A helical minibinder for a cubilin CUB domain

The starting design is a 77-residue helical minibinder that lays its first and fourth helices against a CUB domain of human cubilin.

Target sequence: CGESLSGINGSFSYRSPDVGYVHDVNCFWVIKTEMGKVLRITFTFFRLESMDNCPHEFLQVYDGDSSSAFQLGRFCGSSLPHELLSSDNALYFHLYSEHLRNGRGFTVRWETQ

Starting binder: DESLKKKMDRYFEQLLRMAKGDPEAYSKIQRAYKRMRENMSDEEKAEWLIEFAEEFKDNPEIYEFLRNMALYLLRRR

Co-folded model of the target and the binder:
């Protein structure tokens, strides 16, 4: 699960299955834009398990093209994460869940600056 | 390193965005940004950031972001 995405503007989504749950989810996305430009992302939908420090289910966003890059944030719960900016032309996303229930997911919209 | 300086500037800009609705936090971050552009070593910056993060224990997002910045500086050694 997950994919490599590119372009000046775009959107991607993840949605859990309609029924039941899935164990040990690890999904990865990377967004790349033009060299020398930066990405600005916003969330239009976000629902993950709400728990302090997001220990069991989270979306982590990194400022680069891998999990070795600077971690911009770890997000869970049902409030939309704040707008994020990259320092260069890539962002990396890691969805982790020990038990991903139905009705979970997020939608990311990106644009180039 | 010019790349590191550029990244730190971007991360402070992100912190300011996160603090938009809190004038006290915003002002503190602006002062920190100005201080971090002065002559400090990466180790001094990281230590300062760890101490500074404790001022934001009631804002977990800013708290964690500041600690991530300190760790990032130390990992580049």
């Amino acid at each position: 699960c997950g994919e490599s995405l590119s372009g000046i503007n775009g959107s991607f989504s993840y949605r859990s299955p309609d029924v039941g749950y899935v164990h040990d989810v690890n999904c990865f996305w990377v967004i790349k834009t033009e060299m020398g430009k930066v990405l600005r992302i916003t969330f239009t939908f976000f629902r993950l398990e709400s728990m302090d420090n997001c220990p069991h289910e989270f979306l982590q966003v990194y400022d680069g093209d891998s999990s070795s890059a600077f971690q911009l944030g770890r997000f869970c719960g049902s409030s939309l994460p704040h707008e994020l900016l990259s320092s260069d032309n890539a962002l990396y996303f890691h969805l982790y869940s020990e038990h991903l229930r139905n009705g979970r997911g997020f939608t990311v919209r990106w644009e180039t600056q | 390193d010019e790349s590191l300086k550029k990244k730190m500037d971007r991360y402070f800009e992100q912190l300011l965005r996160m603090a938009k609705g809190d004038p006290e936090a915003y002002s503190k971050i602006q002062r920190a940004y100005k201080r971090m552009r002065e002559n400090m070593s990466d180790e001094e910056k990281a230590e300062w950031l760890i101490e500074f993060a404790e001022e934001f224990k009631d804002n977990p997002e800013i708290y964690e972001f500041l600690r991530n910045m300190a760790l990032y500086l130390l990992r580049r050694r």

Helix 1 of the binder follows the target loop from H82 to S87, and its Y11 reaches across to the target's D63 and F70. From helix 4, the binder's F65, N68, M69 and Y72 gather around that same F70. Every structure and outcome here is a model's prediction, and none has been tested in the lab.

Does K6R/R10K/E61D give this binder better affinity than the starting design has? Yes, predicted affinity is better. The binder's R6 grazes the target's S87, as lysine did, and now also D88. K10 keeps arginine's contact with target S87 but loses V38, while D61 settles against target H82, which the longer glutamate only brushed. No single mutation can take the credit, and all three carry forward.

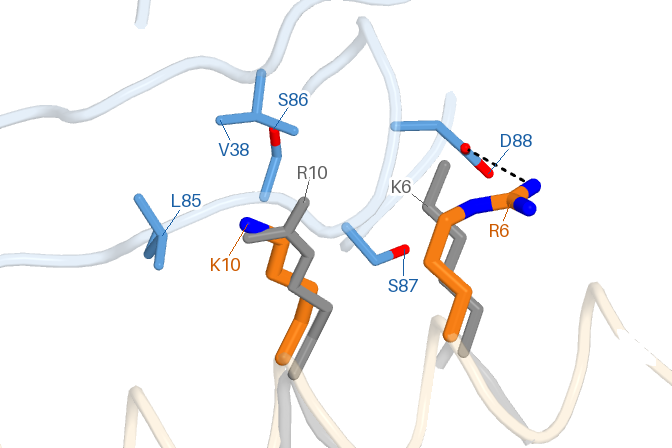
R10K and K6R near the target's V38, S87 and D88, with old side chains in gray, new ones in orange and target residues in blue. Here and below, any dashes link polar atoms that lie close in one sampled model; the text counts only contacts that most of the models share.

What is the expected binding outcome of K7H? Probably diminished binding. The binder's K7 rests on the target's S87 and hydrogen-bonds to it, and with histidine the model finds no reliable placement for the binder. Histidine is shorter, stiffer and mostly uncharged, so it may be a poor substitute beside the target's acidic D63 and D88. Lysine stays.

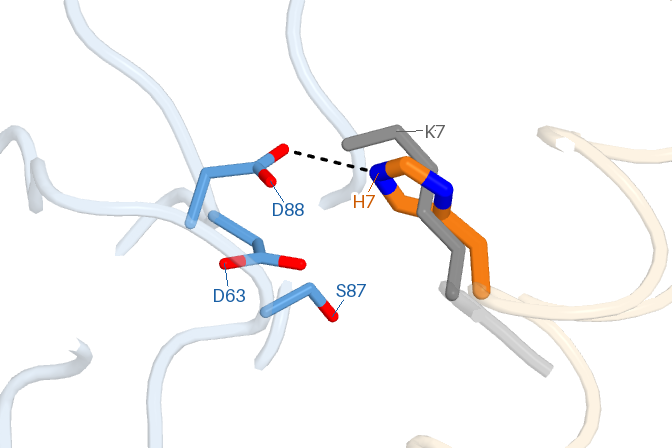
K7H with the target's D63, S87 and D88.

True or false: with Y72F, the binder no longer binds as well as the best design so far. False; it is predicted to bind about as well. Both rings lie against the target's F70, which suggests that the tyrosine hydroxyl adds little. With nothing gained, the binder keeps Y72.

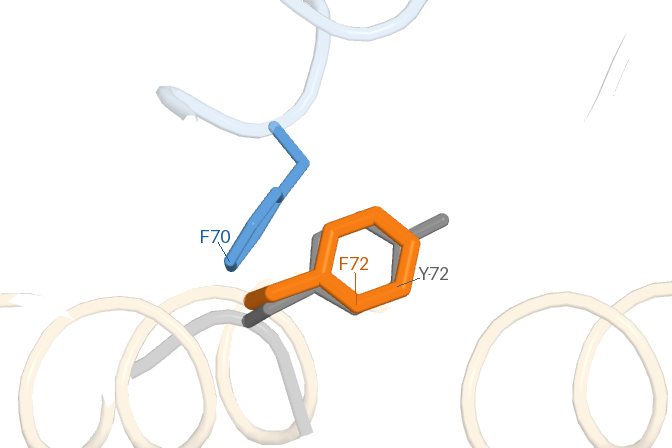
Y72F beside the target's F70.

Is Q14R bad news for binding? Yes, the prediction is very bad news. The binder's Q14 hydrogen-bonds to the target backbone at E83 and L85 and sits against L84. Arginine leaves the complex without a dependable pose, plausibly because a long, charged side chain cannot fit where a neutral amide meets the backbone so closely. It is dropped.

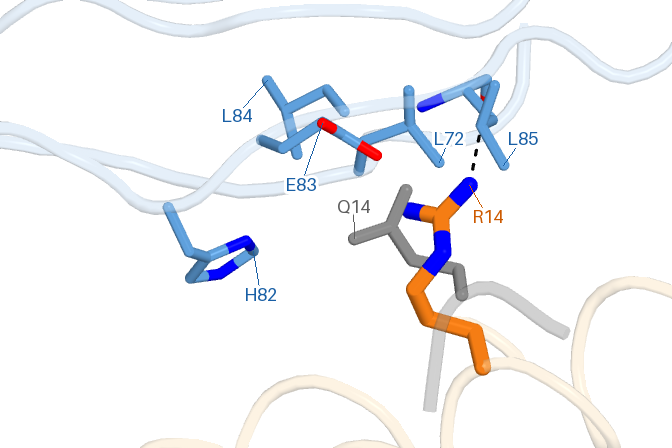
Q14R with the target's L72 and the stretch from H82 to L85.

Does the Q14N variant retain less affinity than the best design so far? No, it is predicted to hold more. Asparagine keeps the amide on a side chain one carbon shorter. It still bonds to the backbone of target L85, loses the bond to E83, and leans on L85 instead of L84. Elsewhere, the binder's Y11 gains contact with target L72, while its D61 slips off target H82. The shorter amide may let the helix seat more comfortably, and N14 carries forward.

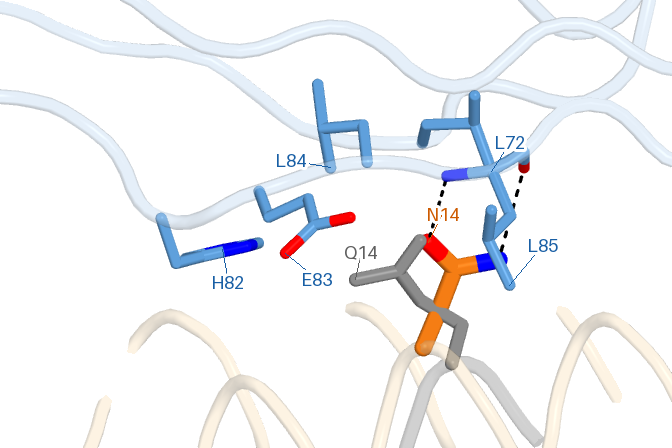
Q14N alongside the target's E83, L84 and L85.

Does F65A reduce the binder's affinity? Yes, it sharply reduces predicted affinity. The binder's F65 covers the target's F70 and L72, and with alanine no convincing complex emerges. A methyl group probably leaves much of this greasy patch uncovered, so phenylalanine stays.

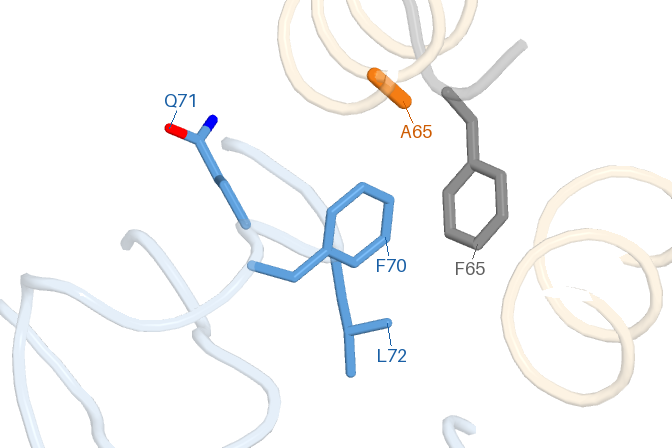
F65A with the target's F70, Q71 and L72.

Does R6Y/E13Q/M18I improve on the affinity of the best design so far? No, the modelled affinity is about equal. In the current pose the binder's R6 hydrogen-bonds to the backbone of target S87, whereas tyrosine only skims V38 and S87. Q13 rests on target L85 as glutamate did, and I18 takes over methionine's contact with target H82. These positions seem to have some latitude, though gains and losses could be cancelling. None of the three is kept.

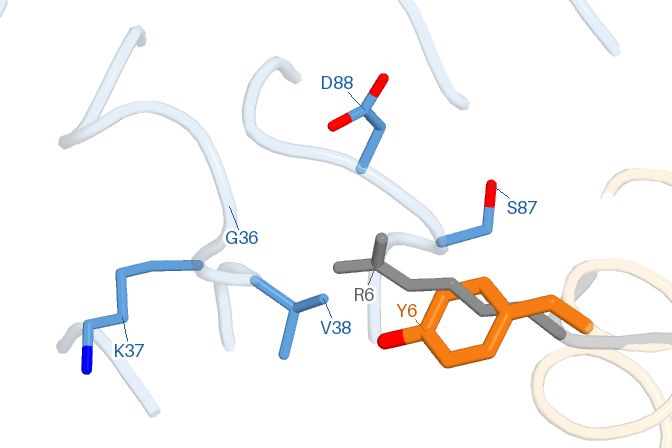
R6Y near the target's V38, S87 and D88.

What should we expect from K7Y/Y11R/D61Q? Probably much weaker binding. At this stage the binder's K7 forms a salt bridge with target D63 and a hydrogen bond with S87. Its Y11 also bonds to D63 while lying against F70 and L72, and its D61 only just reaches target R74 and H82. The variant cannot be placed with confidence. Disturbing both partners of D63 is a likely cause, but the mutations are not separated, and all are discarded.

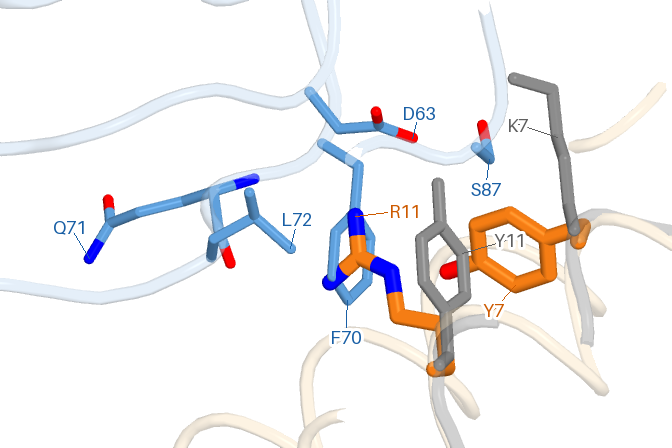
Y11R and K7Y, laid onto the earlier design's pose, with the target's D63, F70, L72 and S87.

True or false: with Y72L, the binder falls behind the best design so far. False; it is predicted to bind far better. The binder's tyrosine lay against target F70, and leucine hardly touches it, so the contacts do not explain the gain. Leucine favors helices and is less bulky than either aromatic residue tried here, which might help helix 4 settle. The mutation carries forward.

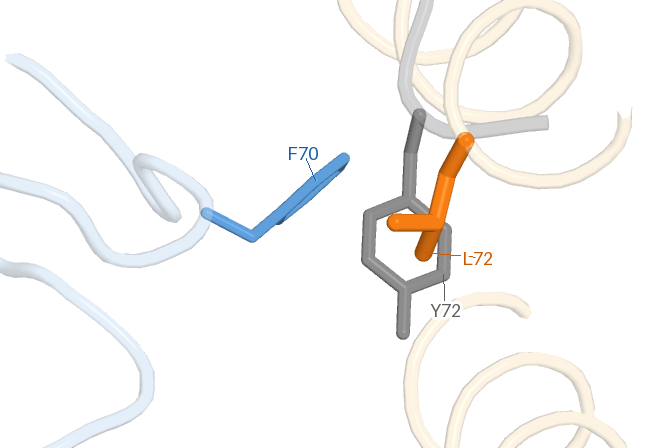
Y72L next to the target's F70.

Is R6H/E13Q/M18E/L72V bad news for the binder? Yes, predicted binding is far worse, and the pose becomes uncertain. The mutations replace the binder's R6, bonded to the backbone of target S87, along with E13 on target L85, M18 on target H82 and the leucine at the edge of target F70. E13Q appeared earlier in a harmless combination, making it a less likely culprit. Glutamate at 18 puts a charge into a packing contact, and valine is less at home in a helix than leucine, but either explanation is a guess. The whole set is dropped.

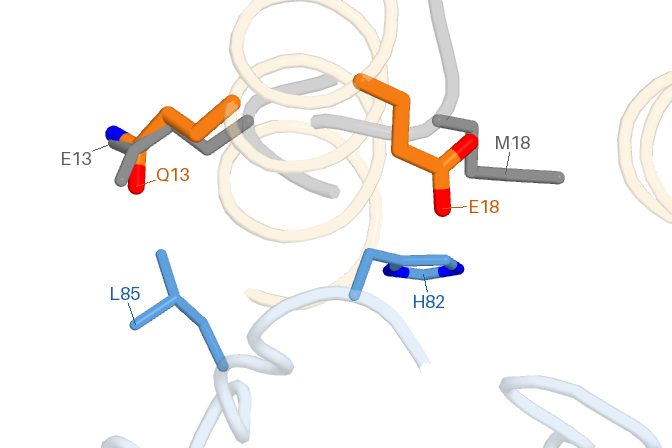
E13Q and M18E, laid onto the earlier design's pose, with the target's H82 and L85.

Does the R17I/I50R/D61E variant retain less affinity than the best design so far? No, the model gives it more. The binder's R17 had a salt bridge with target E83 but also sat near the like charge of target R40. Isoleucine gives up both and keeps the packing on E83 and L85. Glutamate, restored at binder position 61, touches and hydrogen-bonds to target H82, where aspartate no longer had a steady contact. Position 50, in helix 3, has no lasting target contact either way. Relief of repulsion and the new bond are both plausible contributors, and all three mutations are kept.

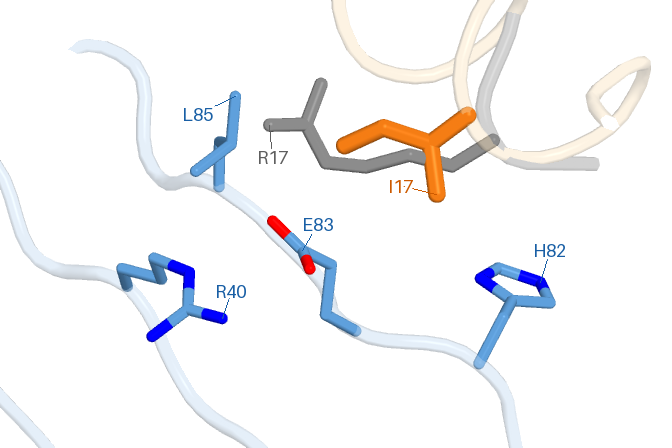
R17I with the target's R40, H82, E83 and L85.

Does Y11W reduce affinity for the target? Yes, the computed affinity falls. Tryptophan still hydrogen-bonds to target D63 and touches F70, but loses tyrosine's packing against D63 and L72. The binder's K10 picks up a contact with target S86, apparently too little to compensate. The larger ring seems to fit this junction of polar and oily surface less well, so tyrosine stays.

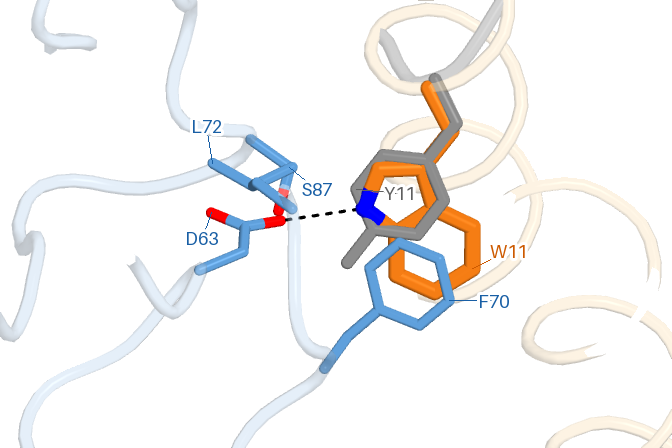
Y11W among the target's D63, F70, L72 and S87.

Does L74K give better affinity than the best design so far? No, predicted affinity is about the same. Neither leucine nor lysine at this position in the binder's helix 4 makes steady contact with the target, which fits the lack of effect. The mutation is not kept.

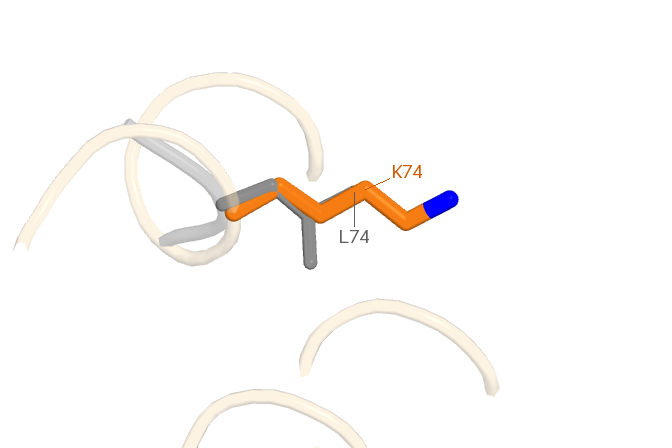
L74K, with no target residue close enough to be drawn.

What is the expected outcome of F56L? Probably unchanged binding. This residue in the binder's helix 3 stays clear of the target in both versions, and the model seems to tolerate the smaller hydrophobic side chain. F56 remains.

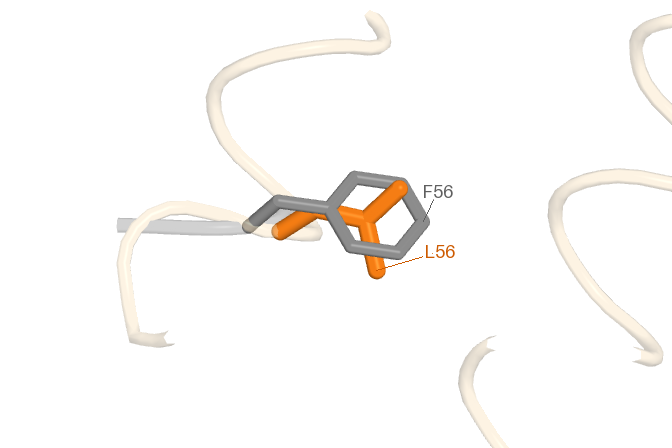
F56L, with no target residue near enough to show.

True or false: with K7F/Y11K/E13M, the binder no longer matches the best design so far. True; it is predicted to bind far less well. The mutations replace the binder's K7 against target S87, its Y11 on target D63, F70 and L72, and its E13 on target L85. No trustworthy pose results. Lysine at 11 could in principle pair with D63, but it has no ring to lay on F70 and L72. This echoes the earlier design that changed 7 and 11 together, though again the blame cannot be divided. None is carried forward.

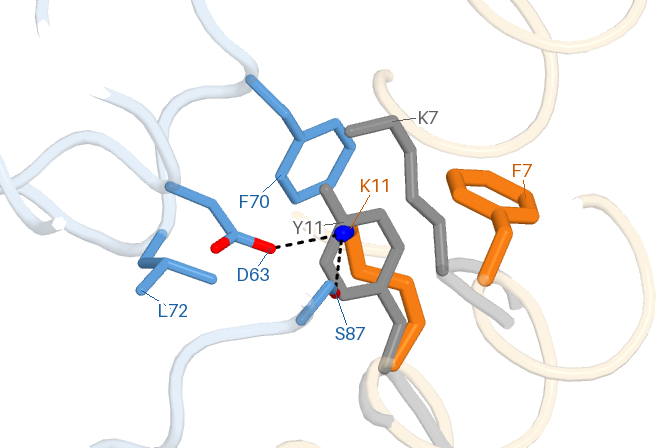
Y11K and K7F with the target's D63, F70, L72 and S87.

Is N14D bad news for binding? Yes, the model predicts a large loss and cannot settle on a pose. The binder's N14 touches target L85 and hydrogen-bonds to its backbone. Aspartate is almost the same shape, but it cannot donate a hydrogen bond and brings a negative charge near target E83. Taken with the glutamine and arginine results, this suggests the site prefers a neutral amide, ideally the short one. N14 stays.

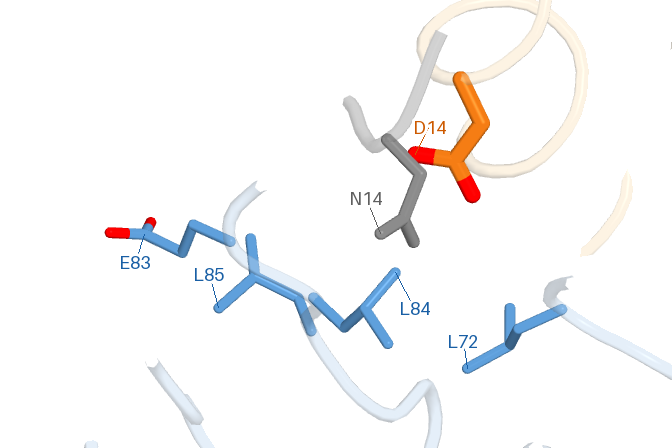
N14D by the target's E83, L84 and L85.

Does the K10R/S41T/D42L/E51R variant retain less affinity than the best design so far? No, it is expected to hold more. The binder's K10 touched target V38 and S87. Arginine keeps these, adds L85 and S86, and hydrogen-bonds to Q113 and the backbone of L39 and S86, as its several donor groups allow. The other mutations, in the binder's helix 3 and the loop before it, make no steady target contact. R10 is the obvious candidate for the gain, but it is not tested alone, and the reverse swap was part of an earlier improvement. All four are kept.

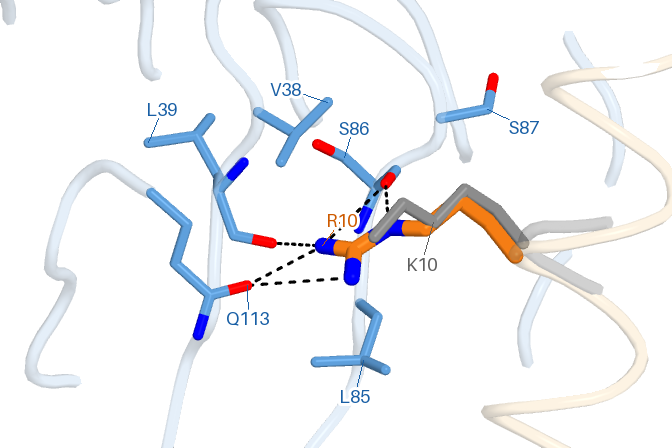
K10R with the target's V38, L39, L85, S86, S87 and Q113.

That design is the best overall, with a confidently modelled interface and far better predicted binding than the start. It carries K6R/Q14N/R17I/S41T/D42L/I50R/E51R/Y72L, while positions 10 and 61 are back to their original residues.

Final binder: DESLKRKMDRYFENLLIMAKGDPEAYSKIQRAYKRMRENMTLEEKAEWLRRFAEEFKDNPEIYEFLRNMALLLLRRR

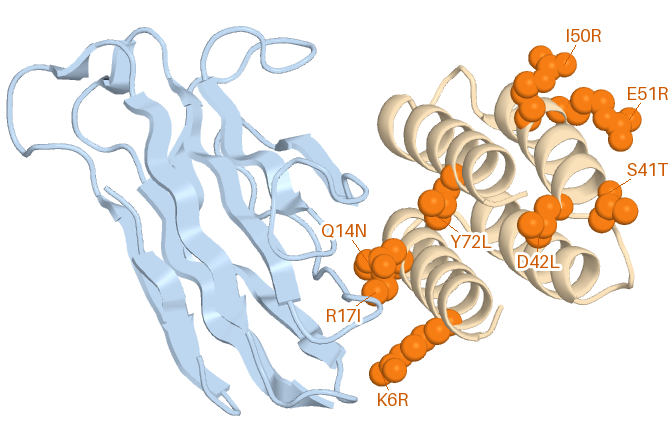
The whole final complex, with the target in pale blue, the binder in pale orange and side chains that differ from the start as orange spheres.

For this target, the predictions favor covering its F70 and L72 with a large hydrophobic side chain at binder position 65 and a tyrosine at 11, which also bonds to target D63. The binder's N68 and M69 complete the cover on F70, and at binder position 72 leucine is preferred to an aromatic ring. Along the target's H82 to S87 loop, they favor a short neutral amide at 14 and a lysine at 7, which links S87 and D63. With less certainty, since these came in groups, they favor arginine at 6 and 10, isoleucine at 17 and a glutamate at 61 to reach target H82. The changes they warn against are a charge at 14, alanine at 65, histidine at 7, tryptophan at 11, and replacing K7 and Y11 together.